An arginine projects from a helix of the target, an Rrf2 family transcriptional regulator from Alphaproteobacteria, with a second arginine beside it and a glutamate one turn away. This charged patch was part of the site covered by a designed nanobody. All structures and outcomes described here were computed, and none has been tested experimentally.

Target sequence: MRLTSYTNYALRTLMFAALDAPALVRVQDVAEAHGISRTHLVKCVHHLGQWGYLENVRGRGGGFRLARPAEAITVGEIVRRTEEGFAETPVDPAATAADRRLDASFETAQAAFLAVLDRRTIRDITFNDDELRAALGLSGPAA

Starting nanobody: QVQLQESGGGLVQAGGSLRLSCAASGNISSSYTMGWYRQAPGKEREFVAAILGDGRAYYADSVKGRFTISRDNAKNTVYLQMNSLKPEDTAVYYCASDGPLYWGQGTQVTVSS

Co-folded model of the target and the binder:
Amino acid sequence: MRLTSYTNYALRTLMFAALDAPALVRVQDVAEAHGISRTHLVKCVHHLGQWGYLENVRGRGGGFRLARPAEAITVGEIVRRTEEGFAETPVDPAATAADRRLDASFETAQAAFLAVLDRRTIRDITFNDDELRAALGLSGPAA
Amino acid sequence: QVQLQESGGGLVQAGGSLRLSCAASGNISSSYTMGWYRQAPGKEREFVAAILGDGRAYYADSVKGRFTISRDNAKNTVYLQMNSLKPEDTAVYYCASDGPLYWGQGTQVTVSS
Repeated sequence: MRLTSYTNYALRTLMFAALDAPALVRVQDVAEAHGISRTHLVKCVHHLGQWGYLENVRGRGGGFRLARPAEAITVGEIVRRTEEGFAETPVDPAATAADRRLDASFETAQAAFLAVLDRRTIRDITFNDDELRAALGLSGPAA
Repeated sequence: QVQLQESGGGLVQAGGSLRLSCAASGNISSSYTMGWYRQAPGKEREFVAAILGDGRAYYADSVKGRFTISRDNAKNTVYLQMNSLKPEDTAVYYCASDGPLYWGQGTQVTVSS
């Protein structure tokens, strides 16, 4: 299964911030580590900040860091926020019985998919070790 | 859509206790992370506590050992037990659901010295 690039950028940004917490992270560092366009990443960081997942710190060096512990951010809540296809759809009054049965089946599958991801946190997917830090381009020992 | 309503705020003397409640309604799941944030006058809203769908709880350093978050999934309600309250805890307390996606209206907590 493949999620959108935007969801991928959001999760990788949070992973990067979690590995380097409580240190500030700069957009350039994440862009270089993941080979992501800086423009897309700026938008992603802005939204994560608006949603309360990241805190922007002004001043010399400027940057961002997690606004809440990585252990308290689930993968599921990020996916629900960033995947438009999982957004709640208004009831269509012209829907047939066949439409409703099909929609109910897909809603059930989607709920099961998200419930699995709701048991996974940003901490769980960023397991703090040297191999992961090297793959992400981070320096220094795991904290 | 998720709707959140906080209650249980009030005025209390330092060292006292309060229990905040947050009733959730709408399209909500027991797997959603629930949480509490607070905002003191002239300050930014800050994280207080979160509880995951599986019951794991996490706290800001400033409240560890004094505050306890819990949830009752049958009632779609999350609680914040606040003990050993300090004047620094004075703020409007906001409930949040599905991480910080949905917010309540807030309940005032005032701790007098």

Residues are numbered sequentially along each chain, without an antibody scheme. At the start, the binder's CDR3 met that arginine, target Arg80, through a salt bridge from Asp98, while binder Leu101 lay against target Arg81. CDR1 reached target Glu77, Arg80, Glu88 and Asp118, CDR2 covered the region around target Ala72, and the framework met target Arg68. Each variant was made from, and compared with, the best design so far, called the baseline.

L52A+L101R gave a predicted gain and became the baseline. In CDR2, alanine gave up the leucine's packing against target Ala72 and Thr74. In CDR3, Arg101 still lay against target Arg81 but brought a positive charge near it and Arg80, which is normally unfavorable. Elsewhere, binder Arg56 gained a salt bridge to target Asp124, and binder Pro100 came against target Arg68. These contacts may have outweighed the costs, but this variant alone could not assign credit to either replacement.

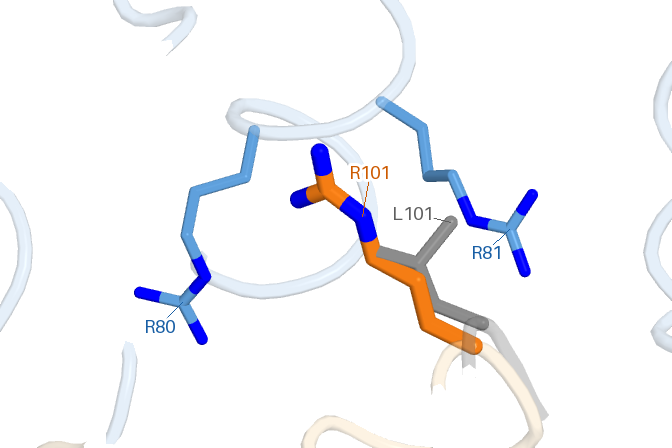
L101R beside target Arg80 and Arg81, with the old side chain in gray, the new one in orange and target residues in blue. Throughout, dashed lines are the polar contacts of just the one model drawn; the text counts only contacts that most of the models share.

D98G was predicted to weaken binding greatly. Binder Asp98 had rested against target Glu77 and formed the salt bridge to Arg80, and the variant could not be placed reliably. Glycine removes the charge and loosens the backbone, and either effect could have mattered.

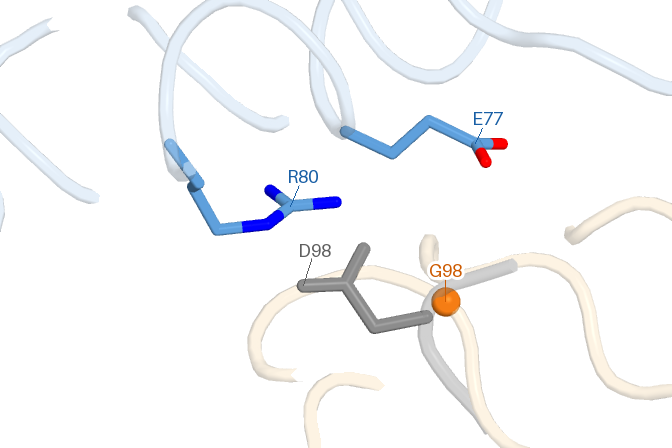
D98G laid onto the baseline pose, with target Glu77 and Arg80.

P100E+R101Y brought a large predicted loss. Binder Pro100 had packed against target Tyr53 and Arg68 and made a backbone hydrogen bond to target Arg81, which binder Arg101 also touched. No dependable complex emerged, and the effects of these CDR3 replacements could not be separated.

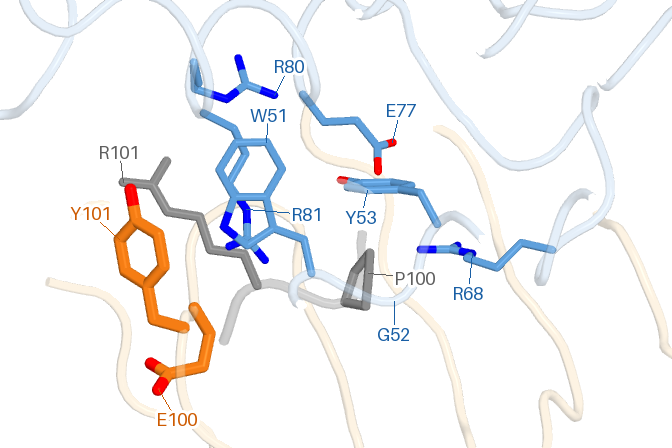
P100E+R101Y laid onto the baseline pose, near target Tyr53, Arg68, Arg80 and Arg81.

R101D was expected to reduce affinity sharply. An aspartate might seem a better neighbor for target Arg80 and Arg81 than another arginine, yet the binder's position became uncertain. Simple charge matching did not explain this result.

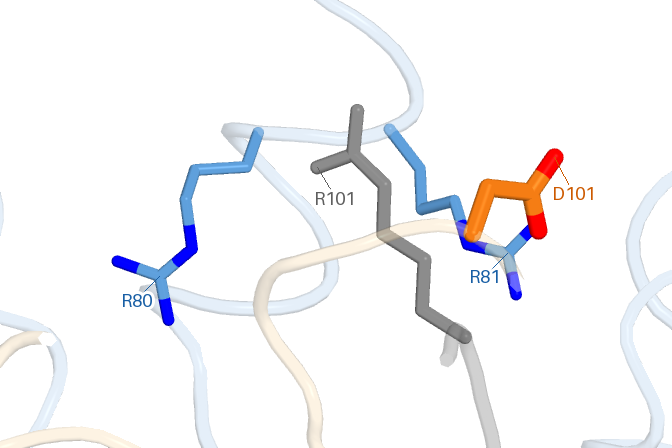
R101D laid onto the baseline pose, with target Arg80 and Arg81.

T33Y+R56K was predicted to be deleterious. In CDR1, Tyr33 packed against target Ala72 and Thr74, which the threonine had only grazed. In CDR2, however, Lys56 kept neither the arginine's hydrogen bond to the backbone of target Arg119 nor its salt bridge to Asp124. Binder Arg101 also no longer held its charge near target Arg81. Lysine lacks arginine's broad hydrogen-bonding head, a plausible cause of the loss, although the tyrosine could have contributed.

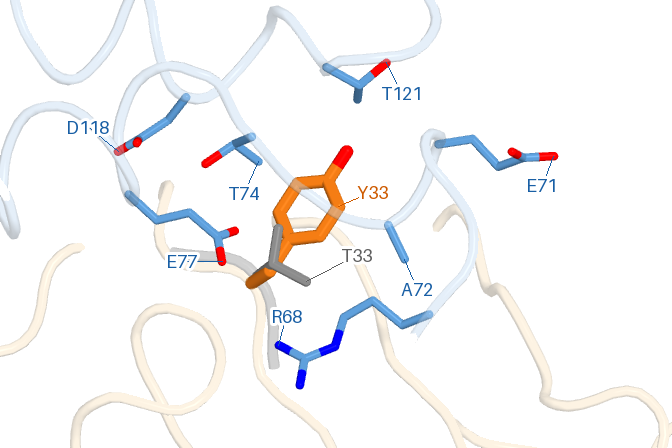
T33Y among target residues including Ala72, Thr74 and Glu77.

N27H was predicted to be neutral, and the baseline stayed. Asn27 in CDR1 had hydrogen-bonded to target Glu88, whereas histidine only brushed it. That bond to a target loop therefore seemed to contribute little.

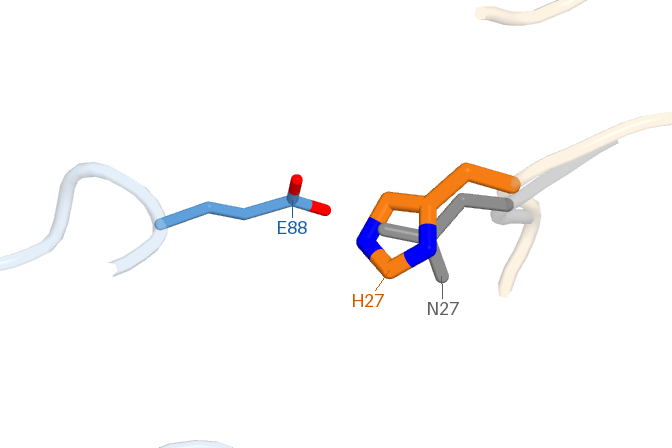
N27H beside target Glu88.

Y32F+G99S was expected to hurt badly. Tyr32 in CDR1 had leaned on target Arg80, while Gly99 in CDR3 had lightly touched target Tyr53, Arg68 and Glu77. The variant had no well-defined placement, which could reflect the lost hydroxyl at 32, the added side chain at 99, or both.

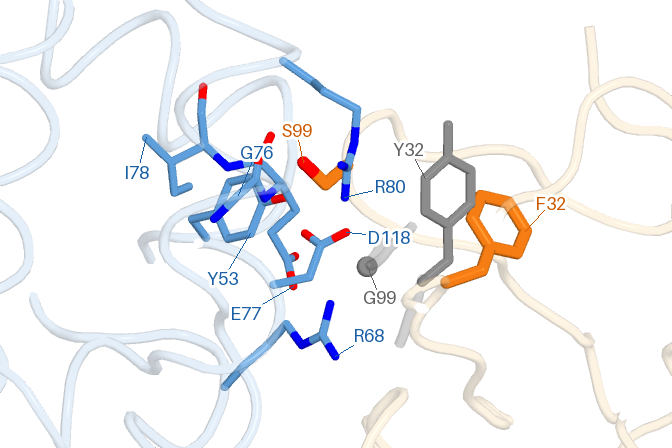
Y32F+G99S laid onto the baseline pose, near target Tyr53, Arg68, Glu77 and Arg80.

For R101W, the predicted loss was large. The binder's flexible arginine had lain along target Arg81, and with tryptophan the modelled complex became unreliable. The rigid ring may have fitted poorly there.

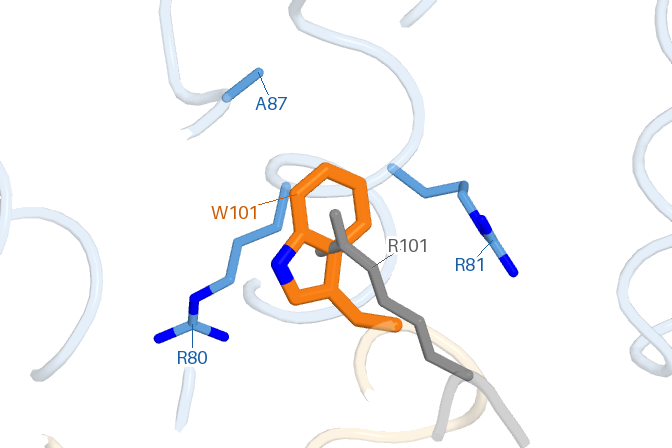
R101W with target Arg80, Arg81 and Ala87.

R101Q was predicted to be strongly deleterious. Glutamine would remove the like-charge pairing with target Arg80 and Arg81 without adding bulk, yet it too left the docking uncertain. Since the original leucine had supported a defined interface, neither size nor charge alone accounted for this position's preferences.

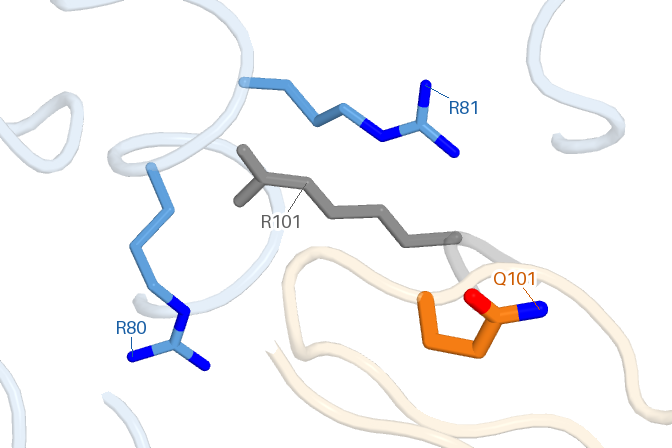
R101Q laid onto the baseline pose, with target Arg80 and Arg81.

P100L was predicted to weaken binding. The leucine kept the packing against target Tyr53 and Arg68 and the backbone hydrogen bond to Arg81, and it also reached target Gly52. The contacts did not explain the loss, but proline's ring may have helped hold CDR3 in shape.

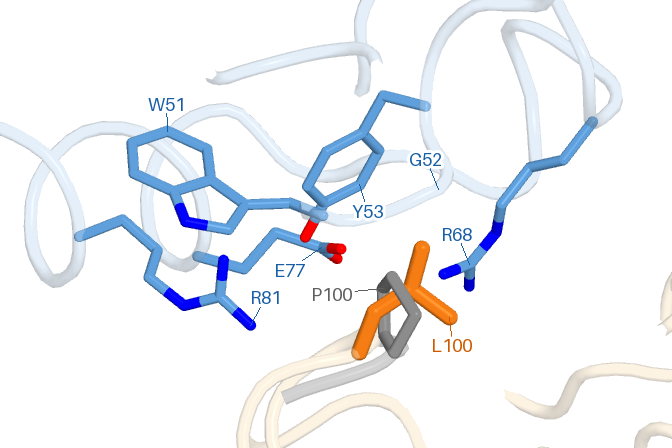
P100L near target Gly52, Tyr53, Arg68 and Arg81.

Y32L was expected to reduce affinity. Where the binder's tyrosine had rested on target Arg80, leucine only skimmed that residue and Asp118. An aromatic ring offers arginine a flat, electron-rich surface, which leucine probably could not replace.

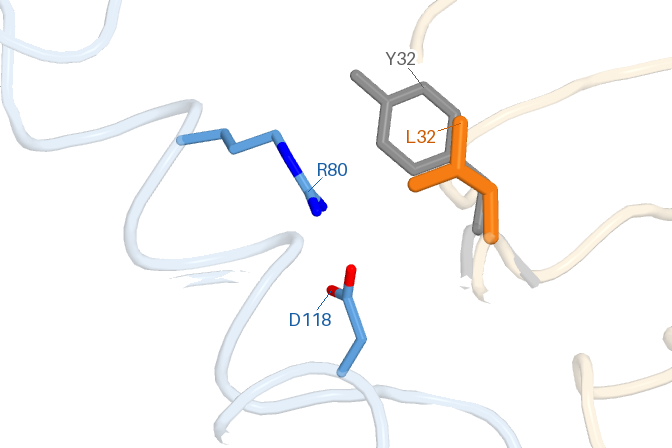
Y32L with target Arg80 and Asp118.

D98M produced a large predicted loss. Methionine can pack but cannot form a salt bridge with target Arg80, and no trustworthy complex was obtained. Taken with the glycine result, this suggested that binder position 98 needed its carboxylate.

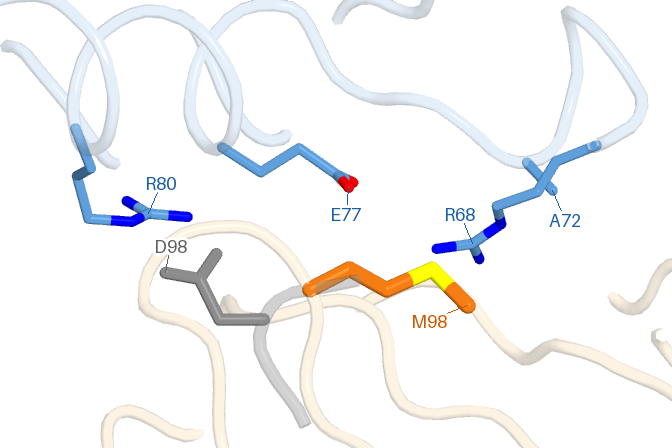
D98M laid onto the baseline pose, with target Arg68, Ala72, Glu77 and Arg80.

N27E+D98A was predicted to weaken binding severely. It put an acid at the binder position facing target Glu88 and removed the acid facing target Arg80, leaving the placement in doubt. Given the earlier replacements of Asp98, the alanine could have sufficed, although the glutamate's share was unknown.

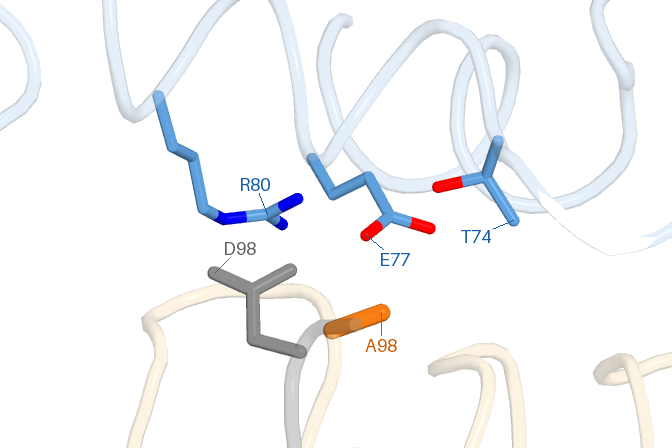
D98A with target Thr74, Glu77 and Arg80.

A50D was expected to hurt greatly. Ala50 in CDR2 had made only glancing contact with target Arg68 and Ala72. Aspartate might have paired with that arginine, but no reliable arrangement appeared, perhaps because a larger, charged group was hard to bury there.

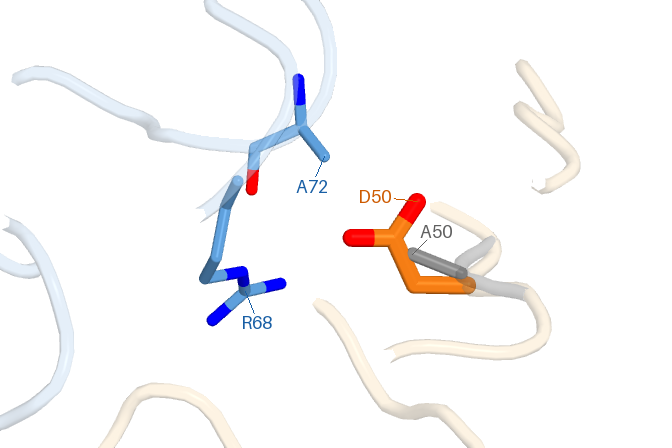
A50D laid onto the baseline pose, with target Arg68 and Ala72.

With G99N came a large predicted loss. The binder's glycine had sat just within reach of target Tyr53, Arg68 and Glu77, and the asparagine variant could not be positioned with confidence. A residue with little contact may still matter by leaving room or allowing a tight turn.

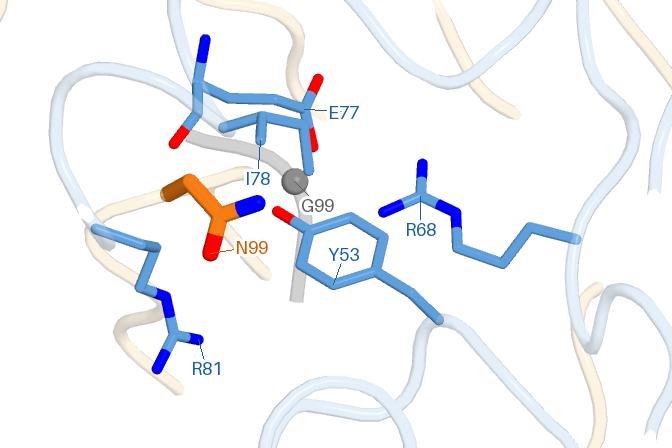
G99N laid onto the baseline pose, near target Tyr53, Arg68 and Glu77.

G99V was predicted to be highly deleterious. A hydrophobic side chain facing the same target residues left the complex as uncertain as a polar one had. This pointed to glycine's small size or backbone freedom as the useful property.

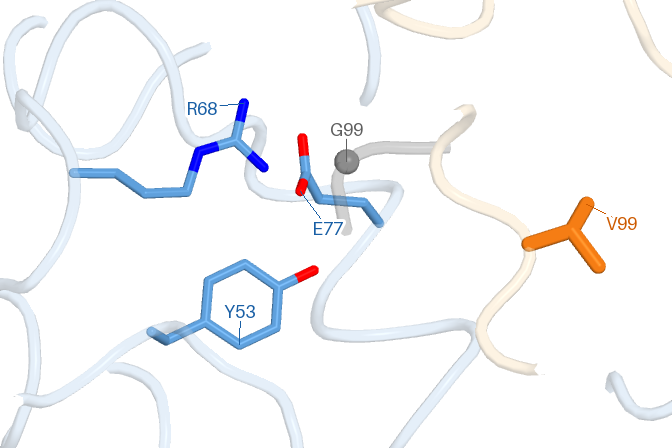
G99V laid onto the baseline pose, with target Tyr53, Arg68 and Glu77.

A52L was expected to enhance affinity and was carried forward. Alanine had made no lasting contact, whereas the restored CDR2 leucine packed against target Thr74, probably covering surface that alanine could not reach. The gain came even though binder Asp98 now lay near the like charge of target Glu77. The new baseline differed from the start only by L101R, so the earlier predicted gain could be credited to that replacement.

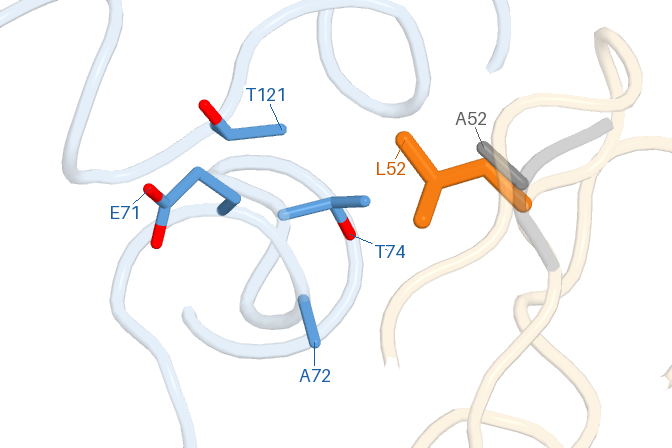
A52L with target Glu71, Ala72, Thr74 and Thr121.

Y58N was predicted to strengthen binding and was kept. Tyr58 in CDR2 had rested against target Glu71. Asparagine preserved that contact, added packing against target Ala72 and hydrogen-bonded to the Glu71 backbone. Its short amide apparently suited this stretch of main chain better than the bulky ring did.

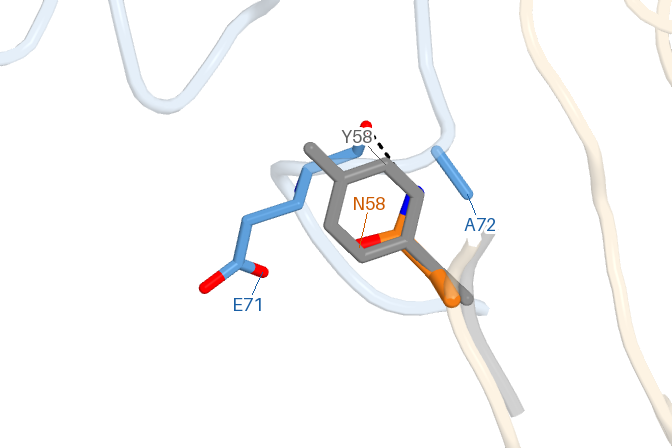
Y58N beside target Glu71 and Ala72.

The best design overall was the starting nanobody with Y58N+L101R, which had a confidently modelled interface and a large predicted gain over the start.

Final sequence: QVQLQESGGGLVQAGGSLRLSCAASGNISSSYTMGWYRQAPGKEREFVAAILGDGRANYADSVKGRFTISRDNAKNTVYLQMNSLKPEDTAVYYCASDGPRYWGQGTQVTVSS

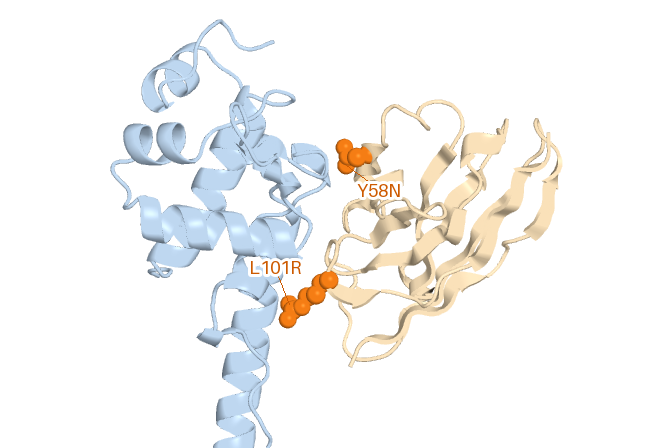
The whole final complex, with the target in pale blue, the binder in pale orange and the side chains that differ from the start as orange spheres.

Against this target, the predictions favored a CDR3 with aspartate at 98 to pair with target Arg80, glycine at 99, proline at 100 against target Tyr53 and Arg68, and arginine at 101 along target Arg81, despite the like charges. In CDR1 they favored an aromatic tyrosine at 32 against target Arg80, while position 27 tolerated histidine. In CDR2 they preferred a small alanine at 50, a hydrophobic leucine at 52 on target Thr74, a short amide at 58 for the backbone of target Glu71, and probably arginine at 56 for target Arg119 and Asp124. Binder Ser31, Tyr37 and Phe47 also formed part of the interface but were never varied.

The predictions disfavored removing the binder's acid at 98, adding a side chain at 99, putting leucine at 32 or 100, and placing aspartate at 50. They also disfavored aspartate, glutamine or tryptophan at 101, even though the nearby target arginines made an acid look inviting.